Designing a minibinder for tetratricopeptide repeat protein 7B-like

The target is tetratricopeptide repeat protein 7B-like, from Fabaceae.

Target sequence: MAMTGKLFEAQSLNKEAFISYSISLSIEPDYIPSINSTAKLLIKLGMQSLPLARSFLMNALRLEPTNQDAWFNLGLVSKMEGSLQQAADCFQAAYELALSTPVQKFE

Starting binder: SKRKKIWALLNQIVLLLIYVLSLEEEEEEGGGGSSEEVYYALQIAKKKFKELSKEVKELDDDEDEDLKEPYNALKDILKKF

All structures and binding effects here come from computation, with nothing measured.

1. Q: In the starting binder, the first baseline, Trp7 contacts target Ser55, Phe56 and Asn59, and Val14 contacts target Leu42, Leu52 and Phe56. True or false: replacing tryptophan 7 with serine and valine 14 with isoleucine weakens predicted binding. A: True, greatly. No reliable bound structure emerges. Losing the large indole ring is a plausible cause, but the two replacements cannot be separated.

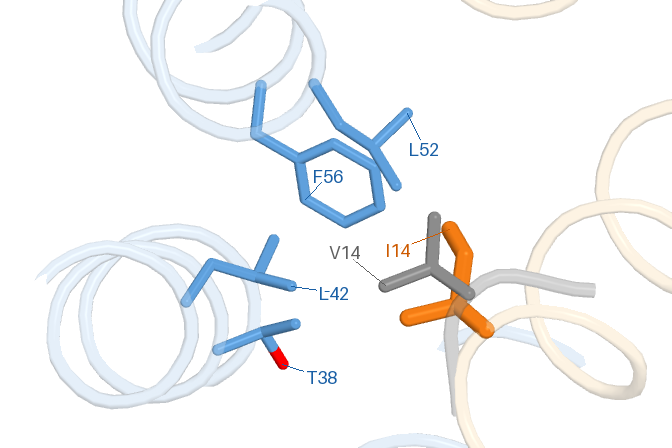
Valine 14 to isoleucine beside target Thr38, Leu42, Leu52 and Phe56, with the old side chain gray, the new one orange and target residues blue. The close-ups each come from a single predicted structure, whose polar contacts are dashed; the description keeps to bonds found in a majority of the models.

2. Q: Binder Leu10 and Leu16 only graze target Phe56 and Phe18, respectively. With leucine 10 to phenylalanine and leucine 16 to tryptophan, is predicted binding tighter or looser? A: Looser. The new rings reach target Phe56 and Ile19, but binder Asn11 loses Phe56 and binder Ile77 loses target Leu52. The added bulk may displace existing packing.

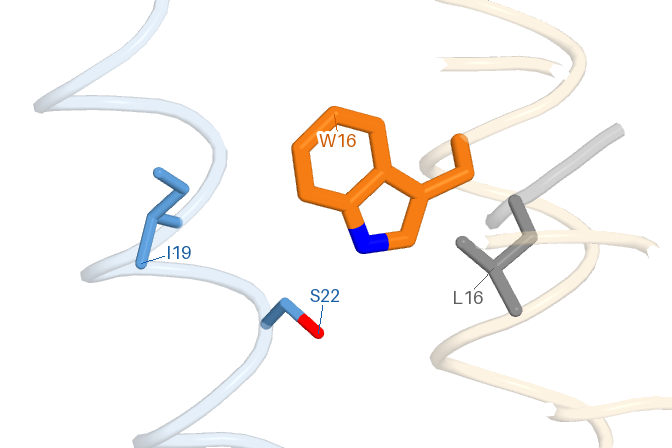
Leucine 16 to tryptophan, with target Ile19 and Ser22.

3. Q: Binder Lys4, in helix 1, forms a salt bridge with Glu28 in a target loop and lies against Pro29 and Asp30. Is predicted binding gained or reduced with lysine 4 to asparagine? A: Reduced. Of those contacts only Pro29 remains, and binder Trp7 loses its hydrogen bond to target Asn59. This acidic loop probably favors a long, positive side chain.

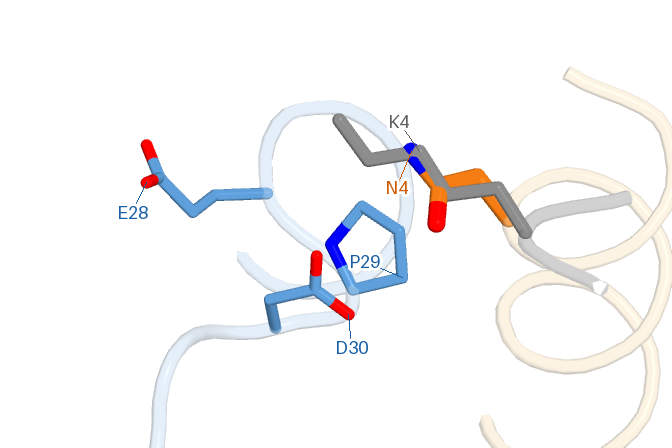
Lysine 4 to asparagine, with target Glu28, Pro29 and Asp30.

4. Q: Binder Leu15 rests on target Phe18 and Ser22. Does predicted binding survive leucine 15 to histidine intact? A: Yes, and it improves, making this the baseline. His15 gives up Phe18, keeps Ser22 and hydrogen-bonds to target Thr38, while binder Lys4 gains a salt bridge to target Asp30. A polar ring likely suits these hydroxyl-bearing neighbors.

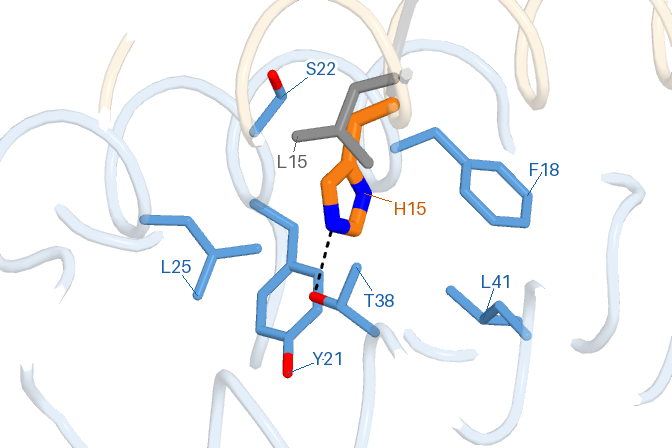
Leucine 15 to histidine, with target Phe18, Tyr21, Ser22, Leu25, Thr38 and Leu41.

5. Q: Binder Tyr19 touches target Phe18, and binder Ile77, in helix 3, touches target Ser49 and Leu52. What affinity change is expected from tyrosine 19 to phenylalanine with isoleucine 77 to valine? A: A decrease. Phe19 keeps its partner, but Val77 loses Leu52, the binder shifts, and its Lys4 parts from target Glu28. Shorter reach at 77 may contribute.

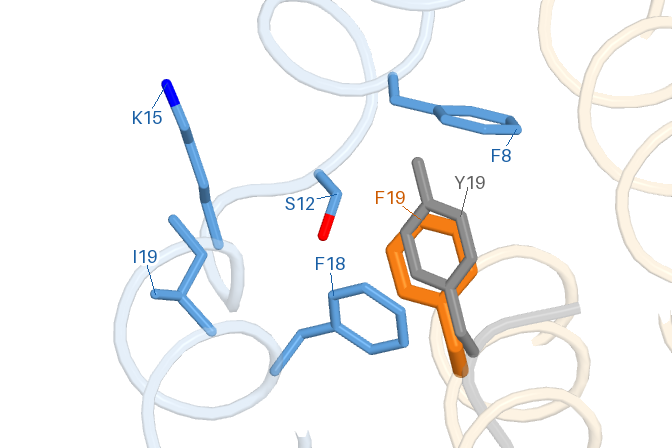
Tyrosine 19 to phenylalanine, with target Phe8, Ser12, Lys15, Phe18 and Ile19.

6. Q: Binder Pro70, in helix 3, sits against target Ser55. True or false: with proline 70 to arginine, predicted binding falls below the baseline. A: True, far below. The model finds no dependable placement for the binder. Arginine may be too large here, and target Arg62 could repel it.

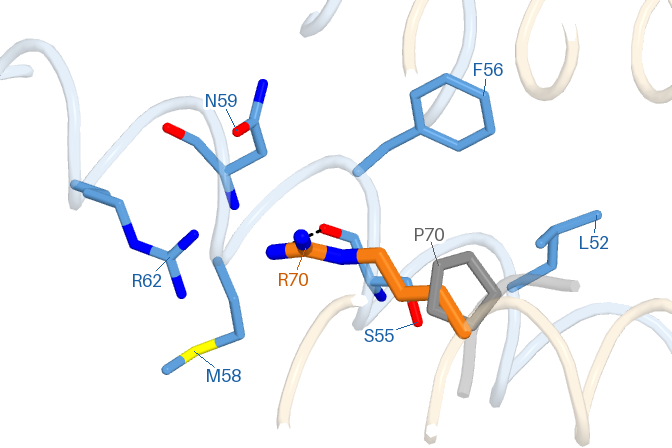
Proline 70 to arginine, with target Leu52, Ser55, Phe56, Met58, Asn59 and Arg62.

7. Q: Binder Lys4 now pairs with target Glu28 and Asp30 and touches Pro29. Is the lysine 4 to arginine design predicted to bind more tightly or more loosely? A: Neither; it roughly matches the baseline, which stays. Arg4 keeps all three contacts despite a shift in the binder's position, suggesting that either positive side chain serves.

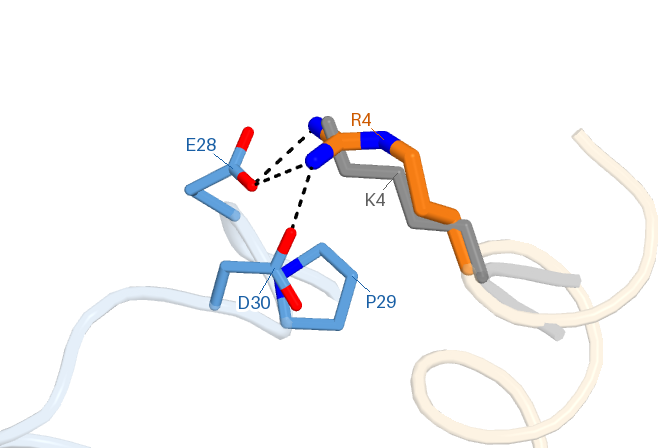
Lysine 4 to arginine, with target Glu28, Pro29 and Asp30.

8. Q: Binder Ile77 contacts target Ser49 and Leu52, and binder Lys80 hydrogen-bonds to target Gln48. Is predicted binding gained or reduced with isoleucine 77 to arginine and lysine 80 to leucine? A: Neither; it is about unchanged, and the baseline stays. Arg77 hydrogen-bonds to Ser49 and touches Gln48 and Leu52, while Leu80 meets Gln48 without a hydrogen bond. Binder Trp7 and Pro70 lose target Ser55, so gains and losses may cancel.

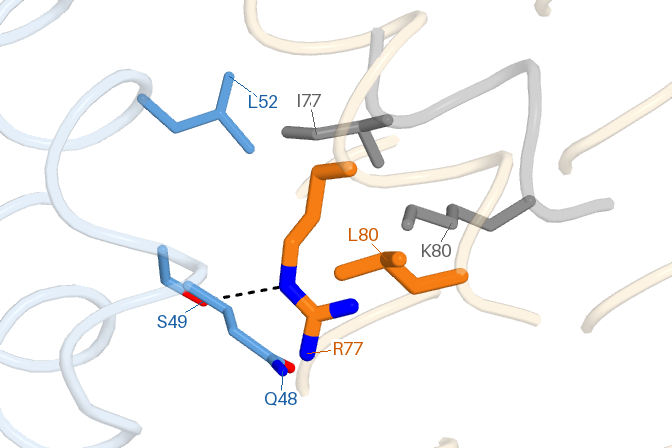
Isoleucine 77 to arginine and lysine 80 to leucine, with target Gln48, Ser49 and Leu52.

9. Q: Binder Leu23 has no lasting target contact, and binder Glu26 formed a salt bridge with target Lys15 in the starting model. Does predicted binding survive leucine 23 to tyrosine and glutamate 26 to aspartate intact? A: No, it weakens. Neither new residue holds a contact, and helix 3 loses packing on target Ser49 and Leu52 as the binder moves. Aspartate may be too short to reach Lys15, though tyrosine could also matter.

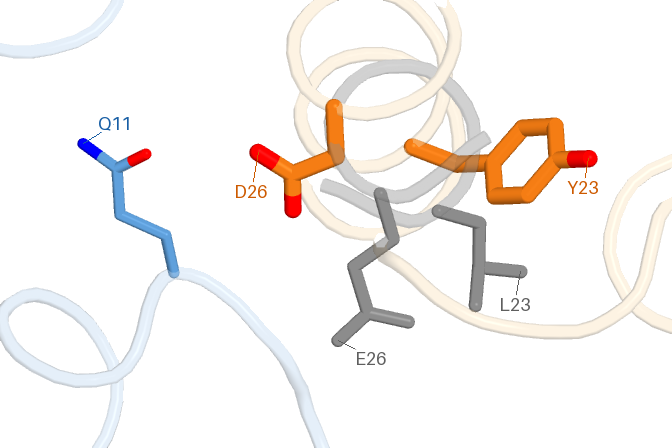
Glutamate 26 to aspartate and leucine 23 to tyrosine, with target Gln11 and the old binder overlaid on the new pose.

10. Q: Binder Arg3 lies against target Arg62, although both are positive. What is the expected affinity change for arginine 3 to glutamine? A: A decrease. Gln3 hardly reaches Arg62, the binder shifts, and its Lys4 loses target Glu28. Arginines can stack despite their charges, and that packing may outweigh the repulsion.

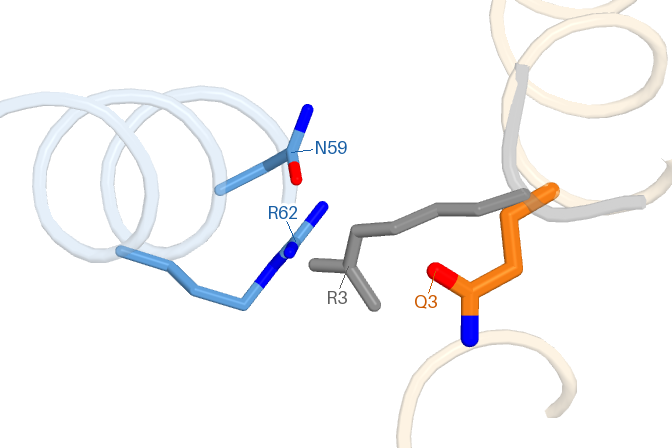
Arginine 3 to glutamine, with target Asn59 and Arg62.

11. Q: Binder Ala8 brushes target Ser26 and Pro29, and binder Leu74 contacts target Leu52. True or false: alanine 8 to proline with leucine 74 to isoleucine lowers predicted affinity. A: True, by a wide margin. Ile74 keeps Leu52 and Pro8 still grazes Pro29, but binder Lys4 loses all its contacts with the target loop. Proline lacks a backbone amide hydrogen and may distort helix 1, though it is not tested alone.

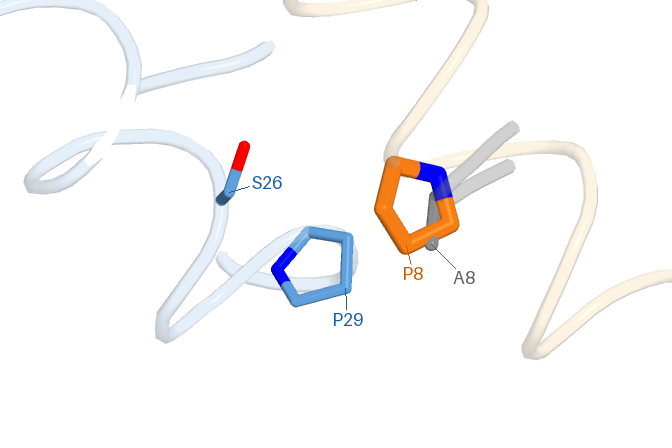
Alanine 8 to proline, with target Ser26 and Pro29.

12. Q: Binder Leu23 has no regular partner, while binder Ile77 meets target Ser49 and Leu52. With leucine 23 to tyrosine and isoleucine 77 to lysine, is predicted binding tighter or looser? A: Looser. Tyr23 again finds no partner, and Lys77 hydrogen-bonds to Ser49 but loses Leu52, which Arg77 kept in design 8. That loss may matter, as may Tyr23, shared with design 9.

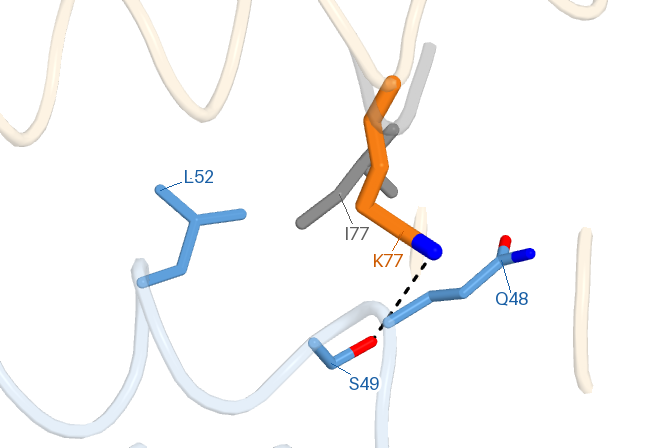
Isoleucine 77 to lysine, with target Gln48, Ser49 and Leu52.

13. Q: Binder Lys4 engages target Glu28, Pro29 and Asp30, and binder Lys80 hydrogen-bonds to target Gln48. Is predicted binding gained or reduced with lysine 4 to arginine and lysine 80 to alanine? A: Gained, and both replacements enter the baseline. The binder shifts, Arg4 keeps the loop contacts, and Ala80 scarcely touches Gln48. Arg4 alone made little difference in design 7, which points to Ala80 or the combination. The contacts do not explain the gain.

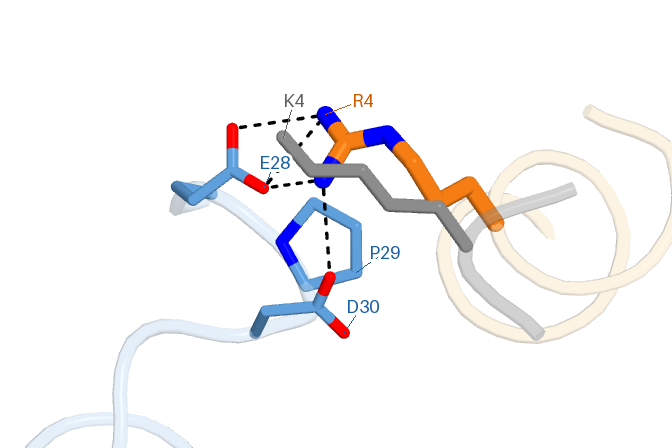
Lysine 4 to arginine, with target Glu28, Pro29 and Asp30.

14. Q: Binder Arg3 still lies against target Arg62. Does predicted binding survive arginine 3 to glutamate intact? A: No, it weakens sharply. Glu3 does form a salt bridge with Arg62, so the contacts leave the drop unexplained. Together with design 10, this suggests that arginine offers more here than simple charge matching would imply.

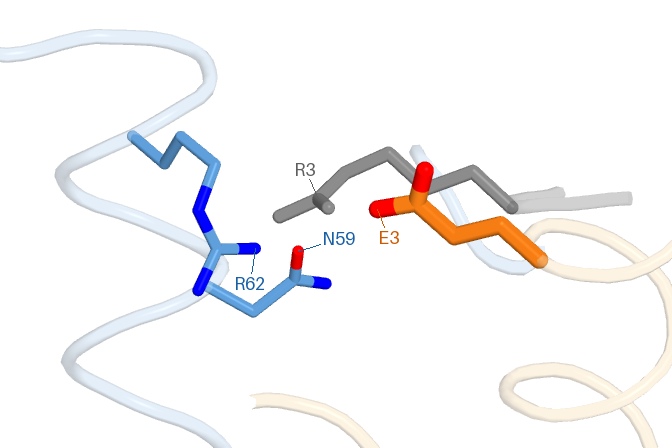
Arginine 3 to glutamate, with target Asn59 and Arg62.

15. Q: Binder Ser22, in helix 1, has no consistent target contact. What affinity change is expected for serine 22 to threonine? A: A decrease. Thr22 skims target Leu7, Ala10 and Gln11, and the binder moves. Threonine's branched side chain may fit the helix less well, but the contacts give no clear cause.

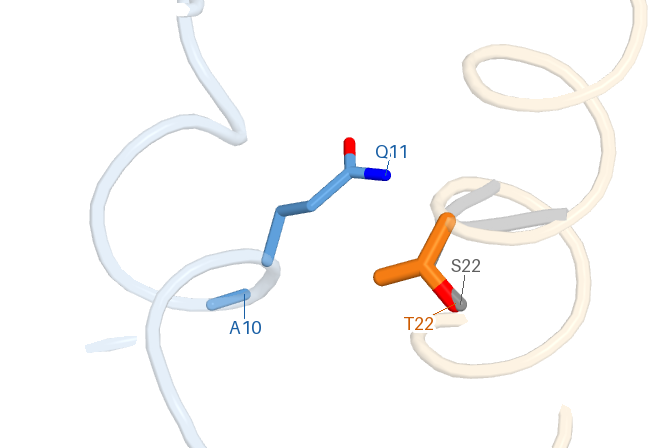
Serine 22 to threonine, with target Ala10 and Gln11 and the old binder overlaid on the new pose.

16. Q: Binder Asn11 and Val14 both contact target Phe56, and Val14 also meets target Leu42. True or false: asparagine 11 to alanine with valine 14 to alanine leaves predicted binding below the baseline. A: True. Ala11 keeps Phe56 and adds target Leu25, but Ala14 only grazes its hydrophobic neighbors, and binder Leu74 loses target Leu52. An underfilled patch at 14 is plausible, though the replacements are not separated.

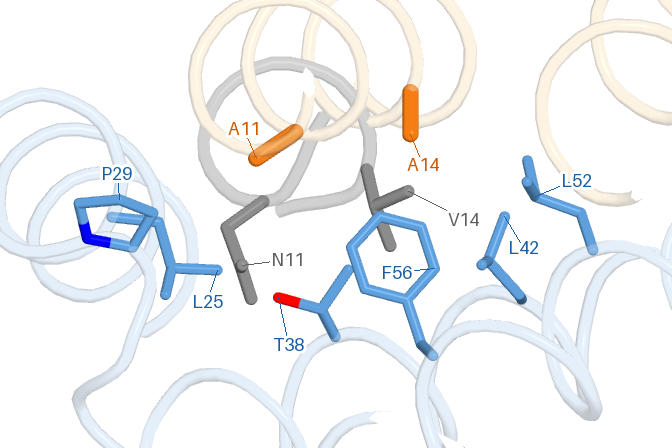
Asparagine 11 to alanine and valine 14 to alanine, with target Leu25, Pro29, Thr38, Leu42, Leu52 and Phe56.

The best overall is design 13, carrying Arg4, His15 and Ala80. It is predicted to bind far better than the starting binder, with a confidently modelled interface.

Final binder: SKRRKIWALLNQIVHLLIYVLSLEEEEEEGGGGSSEEVYYALQIAKKKFKELSKEVKELDDDEDEDLKEPYNALKDILKAF

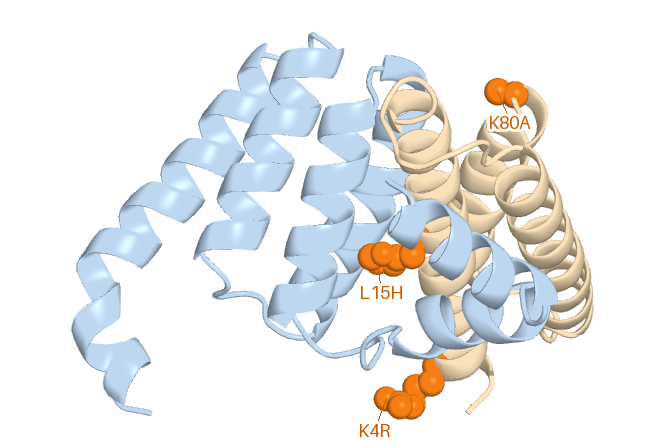
The final complex, with the target pale blue, the binder pale orange and side chains that differ from the start as orange spheres.

The predictions favor a binder that covers the target's hydrophobic surface with two helices. In helix 1, Trp7, Asn11 and Val14 gather on target Phe56, while Ile18, Tyr19 and Leu21 meet target Leu41, Phe18 and Leu45. In helix 3, compact Pro70 sits on target Ser55, and Ala73, Leu74 and Ile77 cover target Leu52.

Among polar contacts, they favor lysine or arginine at binder position 4 for target Glu28 and Asp30, histidine at 15 for target Thr38, and arginine at 3 beside target Arg62. Position 80 can be small, at least alongside Arg4.

They disfavor glutamine or glutamate at 3, asparagine at 4, threonine at 22 and arginine at 70. Paired replacements also caution, less conclusively, against shrinking 7 or 14, enlarging 10 and 16, placing proline at 8 or tyrosine at 23, and losing the contact between 77 and target Leu52.